# Mutating a minibinder against a stress responsive A/B barrel domain

The target was the Stress responsive A/B Barrel Domain from Microbacteriaceae.

Target sequence: MAIRHIVMWTLAGDDDAAKDEAAAEIGARLEGLIGVVPGIQSLRVSRNAAFADVNYDLVLVSVHDDVAALKAYQVHPVHSEVAAYIRSVVEQRASIDIEA

Starting binder sequence: SGEELLERAKRLVEAGLESEEGREELLEFIEELAEEMKDKSPDFEEMFEDFREAFKNMDMDDEEYKARFADAFLDEIEQYIKAEETGDYRLQRQ

This is the structural model for those sequences.
């Protein structure tokens, strides 16, 4: 059963230009996992487009072959490097994993 | 201590990537970590179990993957050490 993995973040700091750069870097690094980490069917990072005062800033939506592929994604070393970068530039995080 | 755990983990992951004896010791170490976490955090328990499974299935001829795996595993040990220091065991997956 394919799994849709959804993670939202707020970006740390008050500088809009720095936040834009962090969002772009997160997007580039996460989307670069396609073809590197097995079992990713799709992966897209998108910016919040409305209600900036109350919404999260950025979202990852990925689809994985099954729960085992999602678990392997979480411990894949290239993903772990990306996760460390994300931790350095985000403040809040929320996530849900659902049947795709 | 956190420093002692990290130093032990460094030695074990390096040995585990170089010999069959080291491999067995590393697998046992990861299993012990996951068991220790059972009462503290199911999320950390599951993450270490997943690292154990990834290591068991690793292509040992892929030297770049092996080096990056070692770094990834040690980063997770550091996250666990921080959880012990703060009492906050919520694992944040990305």

Every structure and binding effect described here was predicted by computation, not measured.

## Trial 1: lysine in place of Glu31, alanine in place of Phe51, phenylalanine in place of Ala54

Predicted binding was greatly diminished in this triple mutant. On the binder's third helix, Phe51 had rested against target Val75 and Ala54 had grazed it, while Glu31, on the second helix, had no stable contact. The mutant could not be placed reliably, and the starting design remained the baseline.

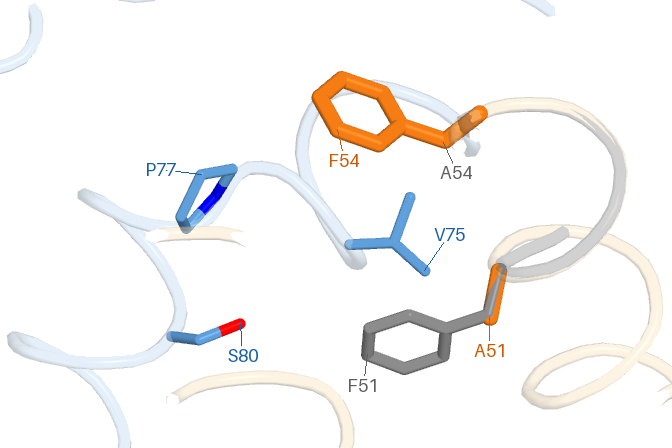
Alanine in place of Phe51 and phenylalanine in place of Ala54, overlaid on the earlier pose, with old side chains gray, new ones orange and target Val75, Pro77 and Ser80 blue. Only one of the repeated predictions is pictured each time, with dashes for its possible hydrogen bonds; a bond that most other predictions lack is treated as absent in the text.

## Trial 2: tyrosine in place of Leu91

This mutation left the binder's predicted hold looser than the baseline's and was dropped. Neither residue at this position in the C-terminal loop touched the target consistently, so the contacts did not explain the loss.

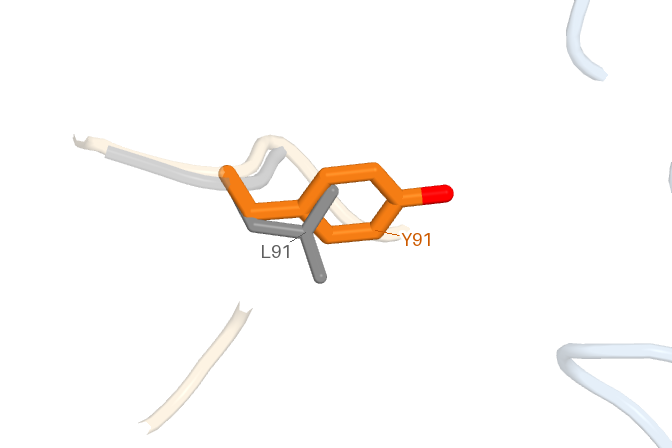
Tyrosine in place of Leu91, with no target residue near enough to draw.

## Trial 3: alanine in place of Phe51

On its own, this mutation was computed to be strongly unfavorable. Without the ring that had covered target Val75, no reliable binding mode emerged, suggesting that the starting interface depended on this hydrophobic contact. The same loss could have accounted for the first trial.

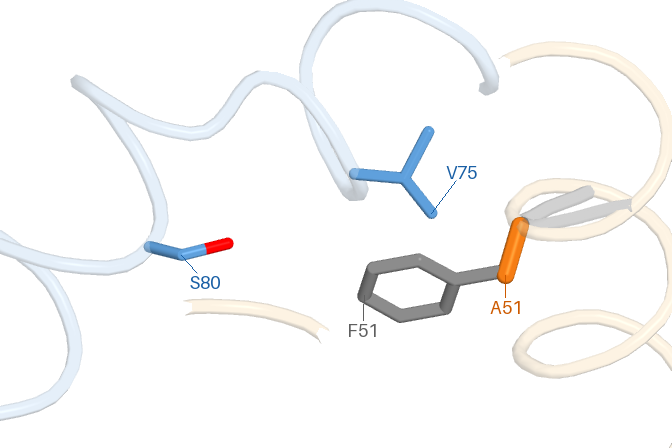
Alanine in place of Phe51, overlaid on the earlier pose beside target Val75 and Ser80.

## Trial 4: glutamate in place of Ala54, glutamine in place of Phe69, threonine in place of Gln79, valine in place of Arg93

Predicted binding fell sharply, with no convincing complex. Binder Arg93 had lain against target Gln74 and made a backbone hydrogen bond to the target's own Arg93. Binder Gln79 had leaned on target Arg87, while Ala54 and Phe69 had brushed target Val75 and Pro77. Polar groups may have suited those last two nonpolar partners poorly, but no single cause was isolated.

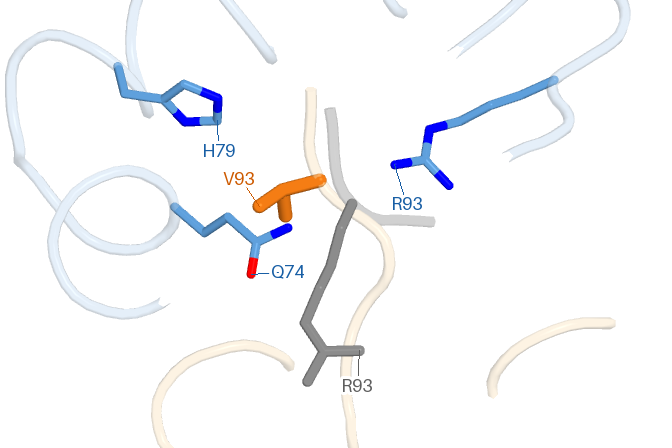
Valine in place of binder Arg93, with target Gln74, His79 and Arg93.

## Trial 5: alanine in place of Glu45, phenylalanine in place of Ala54, aspartate in place of Glu64, lysine in place of Ala67

These mutations tightened the predicted hold and became the baseline. Where Ala54 had scarcely reached target Val75, Phe54 spread across Val75, His76 and Pro77. Binder Met47 also settled against target Gln74 and Val75, and Tyr65 gained a hydrogen bond to target His76, although Arg68 lost its contact with target Pro77.

The other three mutated positions had no lasting target contacts. Burial of nonpolar surface under the new ring was therefore a plausible explanation, though Phe54 was not tested alone.

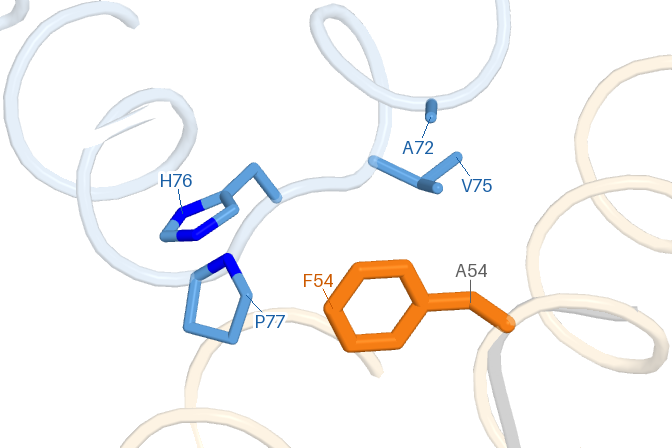
Phenylalanine in place of Ala54, with target Ala72, Val75, His76 and Pro77.

## Trial 6: glutamine in place of Arg68, glutamate in place of Gln79, asparagine in place of Gln94

The combination was predicted to be highly unfavorable. On the binder's fourth helix, Gln68 could not keep arginine's salt bridge to target Glu81. Glu79 gained a bridge to target Arg87, but binder Asp75 lost its own.

The binder's terminal Gln94 had hydrogen-bonded to target His5, Trp9, Gln74, His79 and Arg93. The shorter asparagine kept most of that network, but traded target His5 for Tyr73 and lost contact with Ala83.

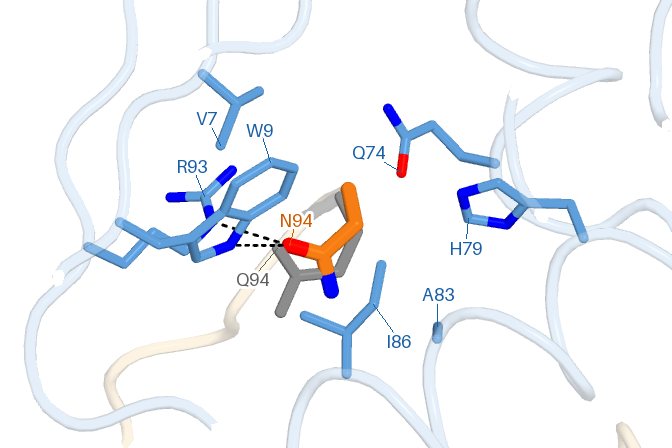
Asparagine in place of Gln94, among target Trp9, Gln74, His79, Ala83, Ile86 and Arg93.

## Trial 7: glutamate in place of Arg68

Modelled binding was greatly diminished by this single mutation. The salt bridge to target Glu81 gave way to two neighboring negative charges, so the binder probably paid for both a lost attraction and a new repulsion.

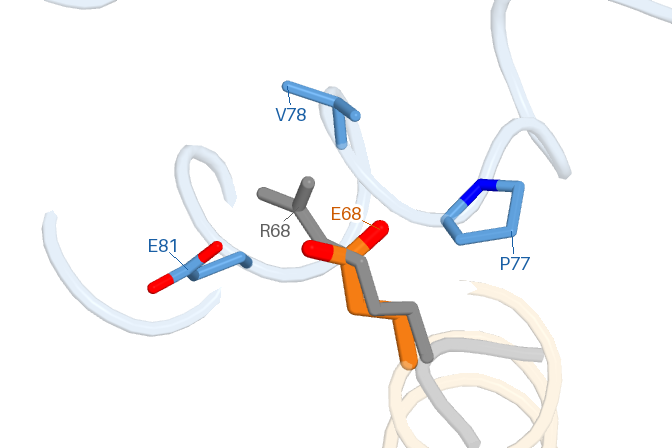
Glutamate in place of Arg68, with target Pro77, Val78 and Glu81.

## Trial 8: alanine in place of Phe51, glycine in place of Ala70, leucine in place of Glu76

This set left the predicted hold tighter and was carried forward. Ala51 still touched target Val75, while positions 70 and 76 on the binder's fourth helix had no stable contacts before or after. Binder Tyr65 lost its packing against target Pro77, and nothing in the contacts explained the gain.

Alanine at 51 had been very costly in the starting design. Perhaps Phe54, now covering the same patch, made the old ring dispensable. That pair had also been present in the first trial, however, so the surrounding mutations apparently mattered too.

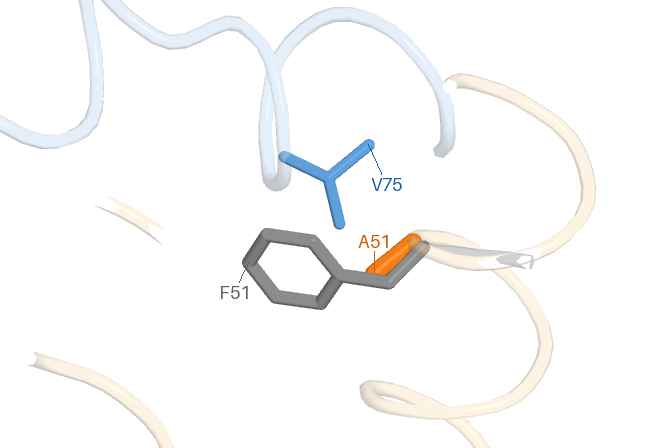
Alanine in place of Phe51, beside target Val75.

## Trial 9: glutamate in place of Asp50, asparagine in place of Arg68, methionine in place of Gln79

These mutations were strongly unfavorable in the prediction, leaving no dependable pose. The original residues had met target Lys71, Glu81 and Arg87, respectively. Losing the charge at binder position 68 was a likely contributor.

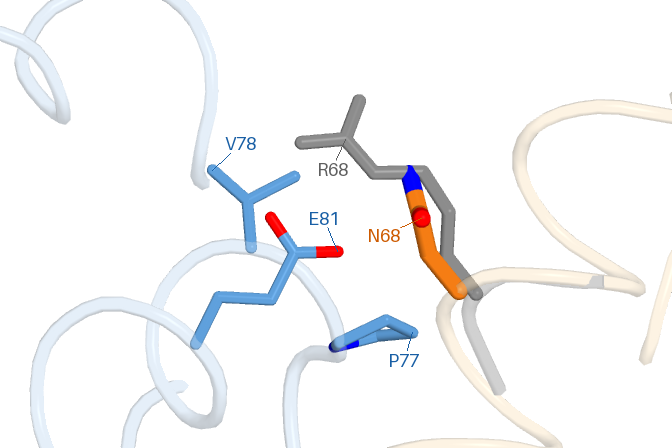
Asparagine in place of Arg68, overlaid on the earlier pose near target Pro77, Val78 and Glu81.

## Trial 10: leucine in place of Lys66

Predicted binding was enhanced, and this mutant became the baseline. Neither residue at this fourth-helix position engaged the target steadily, but neighboring Tyr65 exchanged its hydrogen bond to target His76 for packing against Val78. The benefit was presumably indirect, perhaps through how the helix sat.

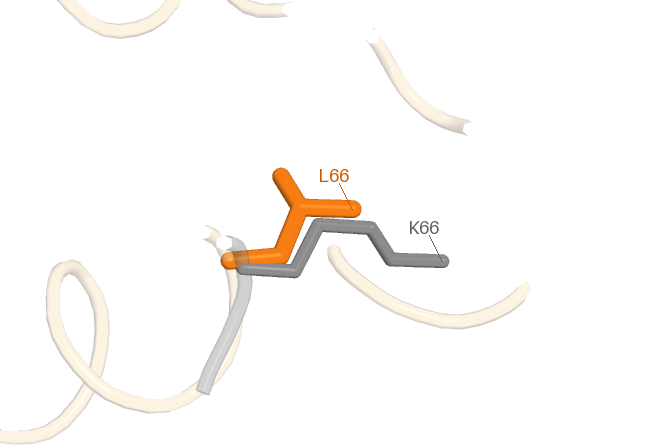
Leucine in place of Lys66, with no target residue close enough to show.

## Trial 11: leucine in place of Asp50, Phe69 and Gln92, and lysine in place of Arg68

Together these left the predicted hold far looser, and the binder's placement uncertain. The leucines replaced residues that had touched target Lys71, Pro77 and Arg93. Lysine preserved the positive charge that had paired with target Glu81, but in this company that was not enough.

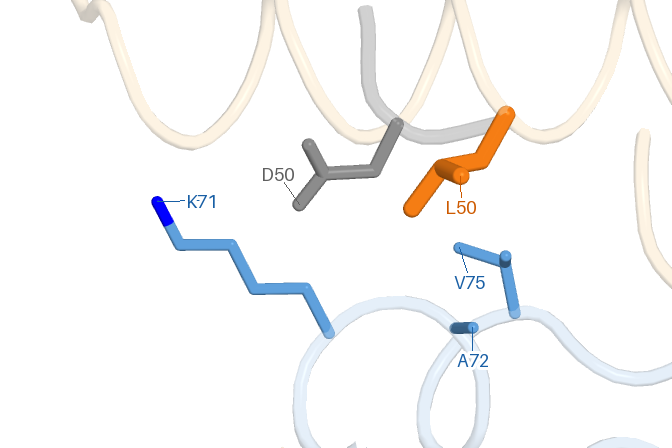
Leucine in place of Asp50, with target Lys71, Ala72 and Val75.

## Trial 12: phenylalanine in place of Ala51, leucine in place of Arg68, asparagine in place of Gln94

The computed effect was highly unfavorable. The restored Phe51 lay against target Val75, but binder Met47 lost its contacts with target Gln74 and Val75. Leu68 only grazed target Pro77 and Glu81, and Asn94 kept its hydrogen-bond partners but again missed target Ala83. The absent salt bridge was one reasonable suspect.

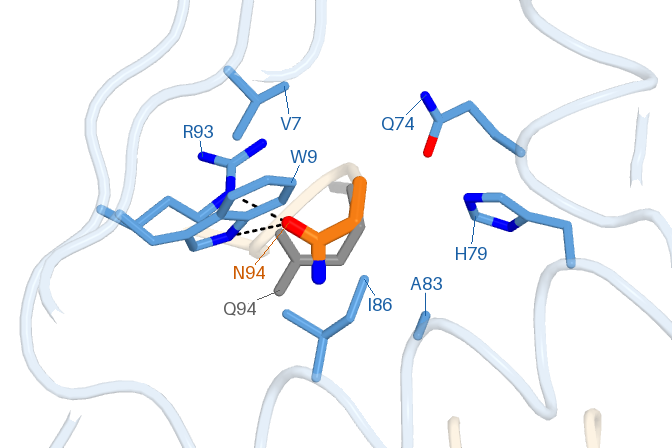
Asparagine in place of Gln94, with target Trp9, Gln74, His79, Ala83, Ile86 and Arg93.

## Trial 13: phenylalanine in place of Met47, isoleucine in place of Asp50, leucine in place of Ala51, alanine in place of Gln94

Predicted binding dropped steeply. The more hydrophobic third helix made new contacts, notably with target Ala72. At the tail, however, Ala94 lost the hydrogen bonds to target Trp9, Gln74 and Arg93, and binder Gln92 came away from target Arg93. The extra packing may have been poor compensation for that polar network.

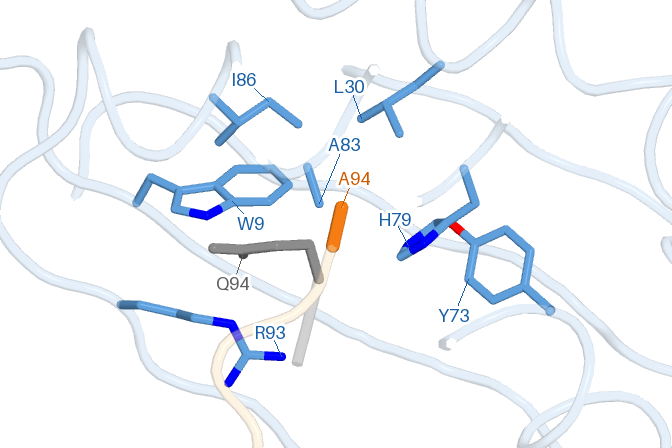
Alanine in place of Gln94, among target Trp9, His79, Ala83, Ile86 and Arg93.

## Trial 14: tyrosine in place of Arg68

Tyrosine left the modelled hold much looser, with no trustworthy complex. Unlike glutamate, it introduced no negative charge near target Glu81. That suggested that losing the salt bridge was costly in itself, although the ring's bulk may have contributed.

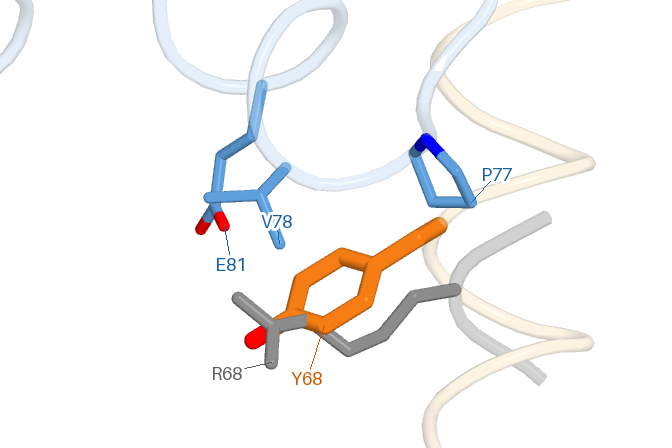
Tyrosine in place of Arg68, with target Pro77, Val78 and Glu81.

## Trial 15: asparagine in place of Asp50, tyrosine in place of Phe69, valine in place of Arg93, isoleucine in place of Gln94

This set was predicted to be strongly unfavorable and gave no reliable pose. It altered the partners of target Lys71 and Pro77 and made the last two side chains nonpolar. Isoleucine could not supply glutamine's side-chain hydrogen bonds, which may have been part of the cost.

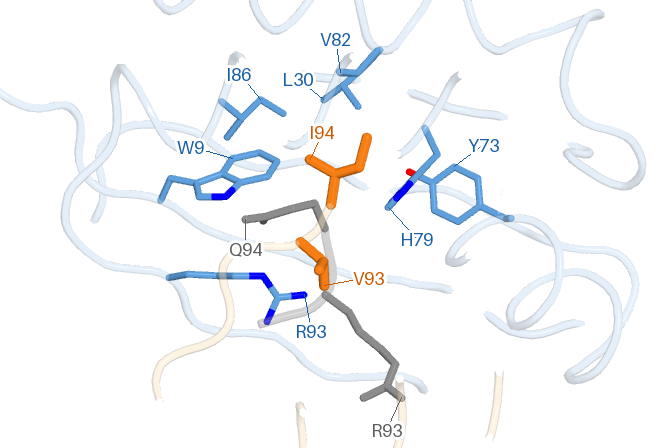
Isoleucine in place of Gln94 and valine in place of binder Arg93, near target Trp9, His79, Ile86 and Arg93.

## Trial 16: arginine in place of Leu27, lysine in place of Glu31, tyrosine in place of Leu91

Predicted binding was essentially preserved, and the baseline stood. The two second-helix positions had no consistent target contact, and Tyr91 just brushed target Arg87. Binder Tyr65 regained its hydrogen bond to target His76 while leaving Val78.

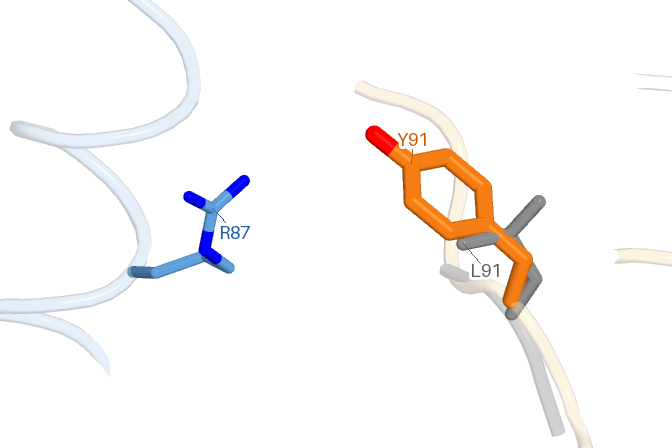
Tyrosine in place of Leu91, near target Arg87.

## Trial 17: methionine in place of Phe69, aspartate in place of Arg93, tyrosine in place of Gln94

These mutations left the expected hold far looser, without a well-defined complex. They removed the ring lying on target Pro77, reversed a charge in the tail and put a bulky aromatic where glutamine had made its hydrogen bonds. Any of the three could have contributed.

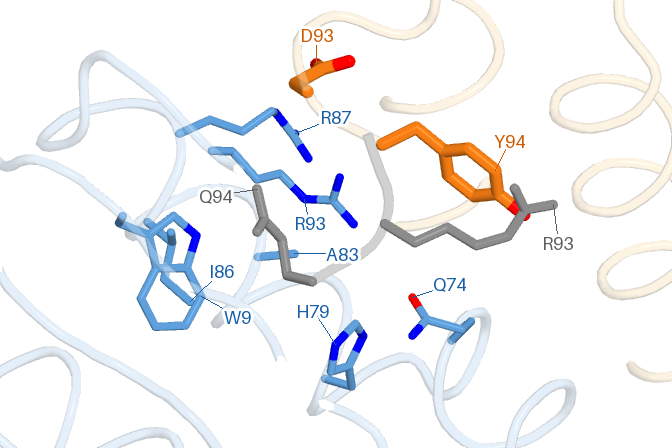
Tyrosine in place of Gln94 and aspartate in place of binder Arg93, overlaid on the earlier pose with target Trp9, Gln74, His79 and Arg93.

## Trial 18: tyrosine in place of Leu91

Alone on this baseline, the mutation was predicted to be favorable and was kept. Tyr91 made a glancing contact with target Arg87 that leucine had lacked, hardly enough to explain the gain. The same mutation had hurt the starting design and made no net difference alongside Arg27 and Lys31, so its value seemed to depend on the rest of the binder.

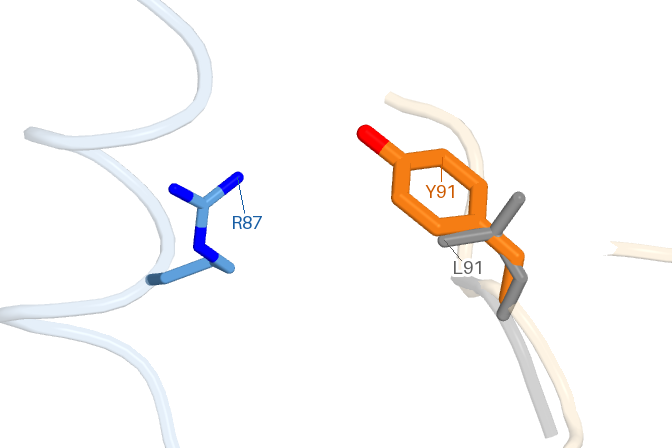
Tyrosine in place of Leu91, beside target Arg87.

## The final design and what the target favors

The design from trial 18 was the best overall, with a confidently modelled interface and far better predicted binding than the start. It carried Ala45, Ala51, Phe54, Asp64, Leu66, Lys67, Gly70, Leu76 and Tyr91.

Final binder sequence: SGEELLERAKRLVEAGLESEEGREELLEFIEELAEEMKDKSPDFAEMFEDAREFFKNMDMDDEDYLKRFGDAFLDLIEQYIKAEETGDYRYQRQ

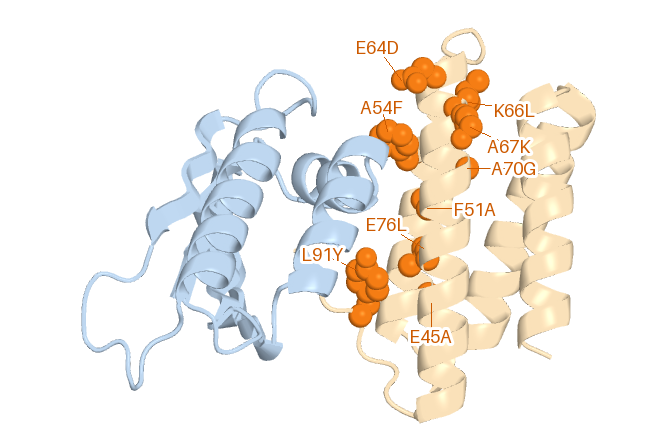
The final complex, with the target pale blue, the binder pale orange and side chains that differ from the start as orange spheres.

The predictions favored hydrophobic cover over the target's stretch from Val75 to Val78. An aromatic ring at binder position 54 spanned much of it, supported by Met47, Ala51, Tyr65, Phe69 and Ala72. Complementary charges flanked this patch: binder Glu46 paired with target Lys71, binder Asp75 with target Arg87, and binder Arg68 with target Glu81. Arginine at 68 had the strongest support, since every design without it fared far worse, including two single mutants.

At the tail, the predictions favored keeping binder Gln92, Arg93 and Gln94, with the last hydrogen-bonded to target His5, Trp9, Gln74 and His79, although these positions were only mutated in combinations. They argued against neutral or acidic residues at 68, against trading the tail's polar bonds for more hydrophobic packing, and against shrinking Phe51 without other cover for target Val75. Leucine at 66 and tyrosine at 91 helped with little or no direct contact, and the tyrosine was favored only once the rest of the binder had changed.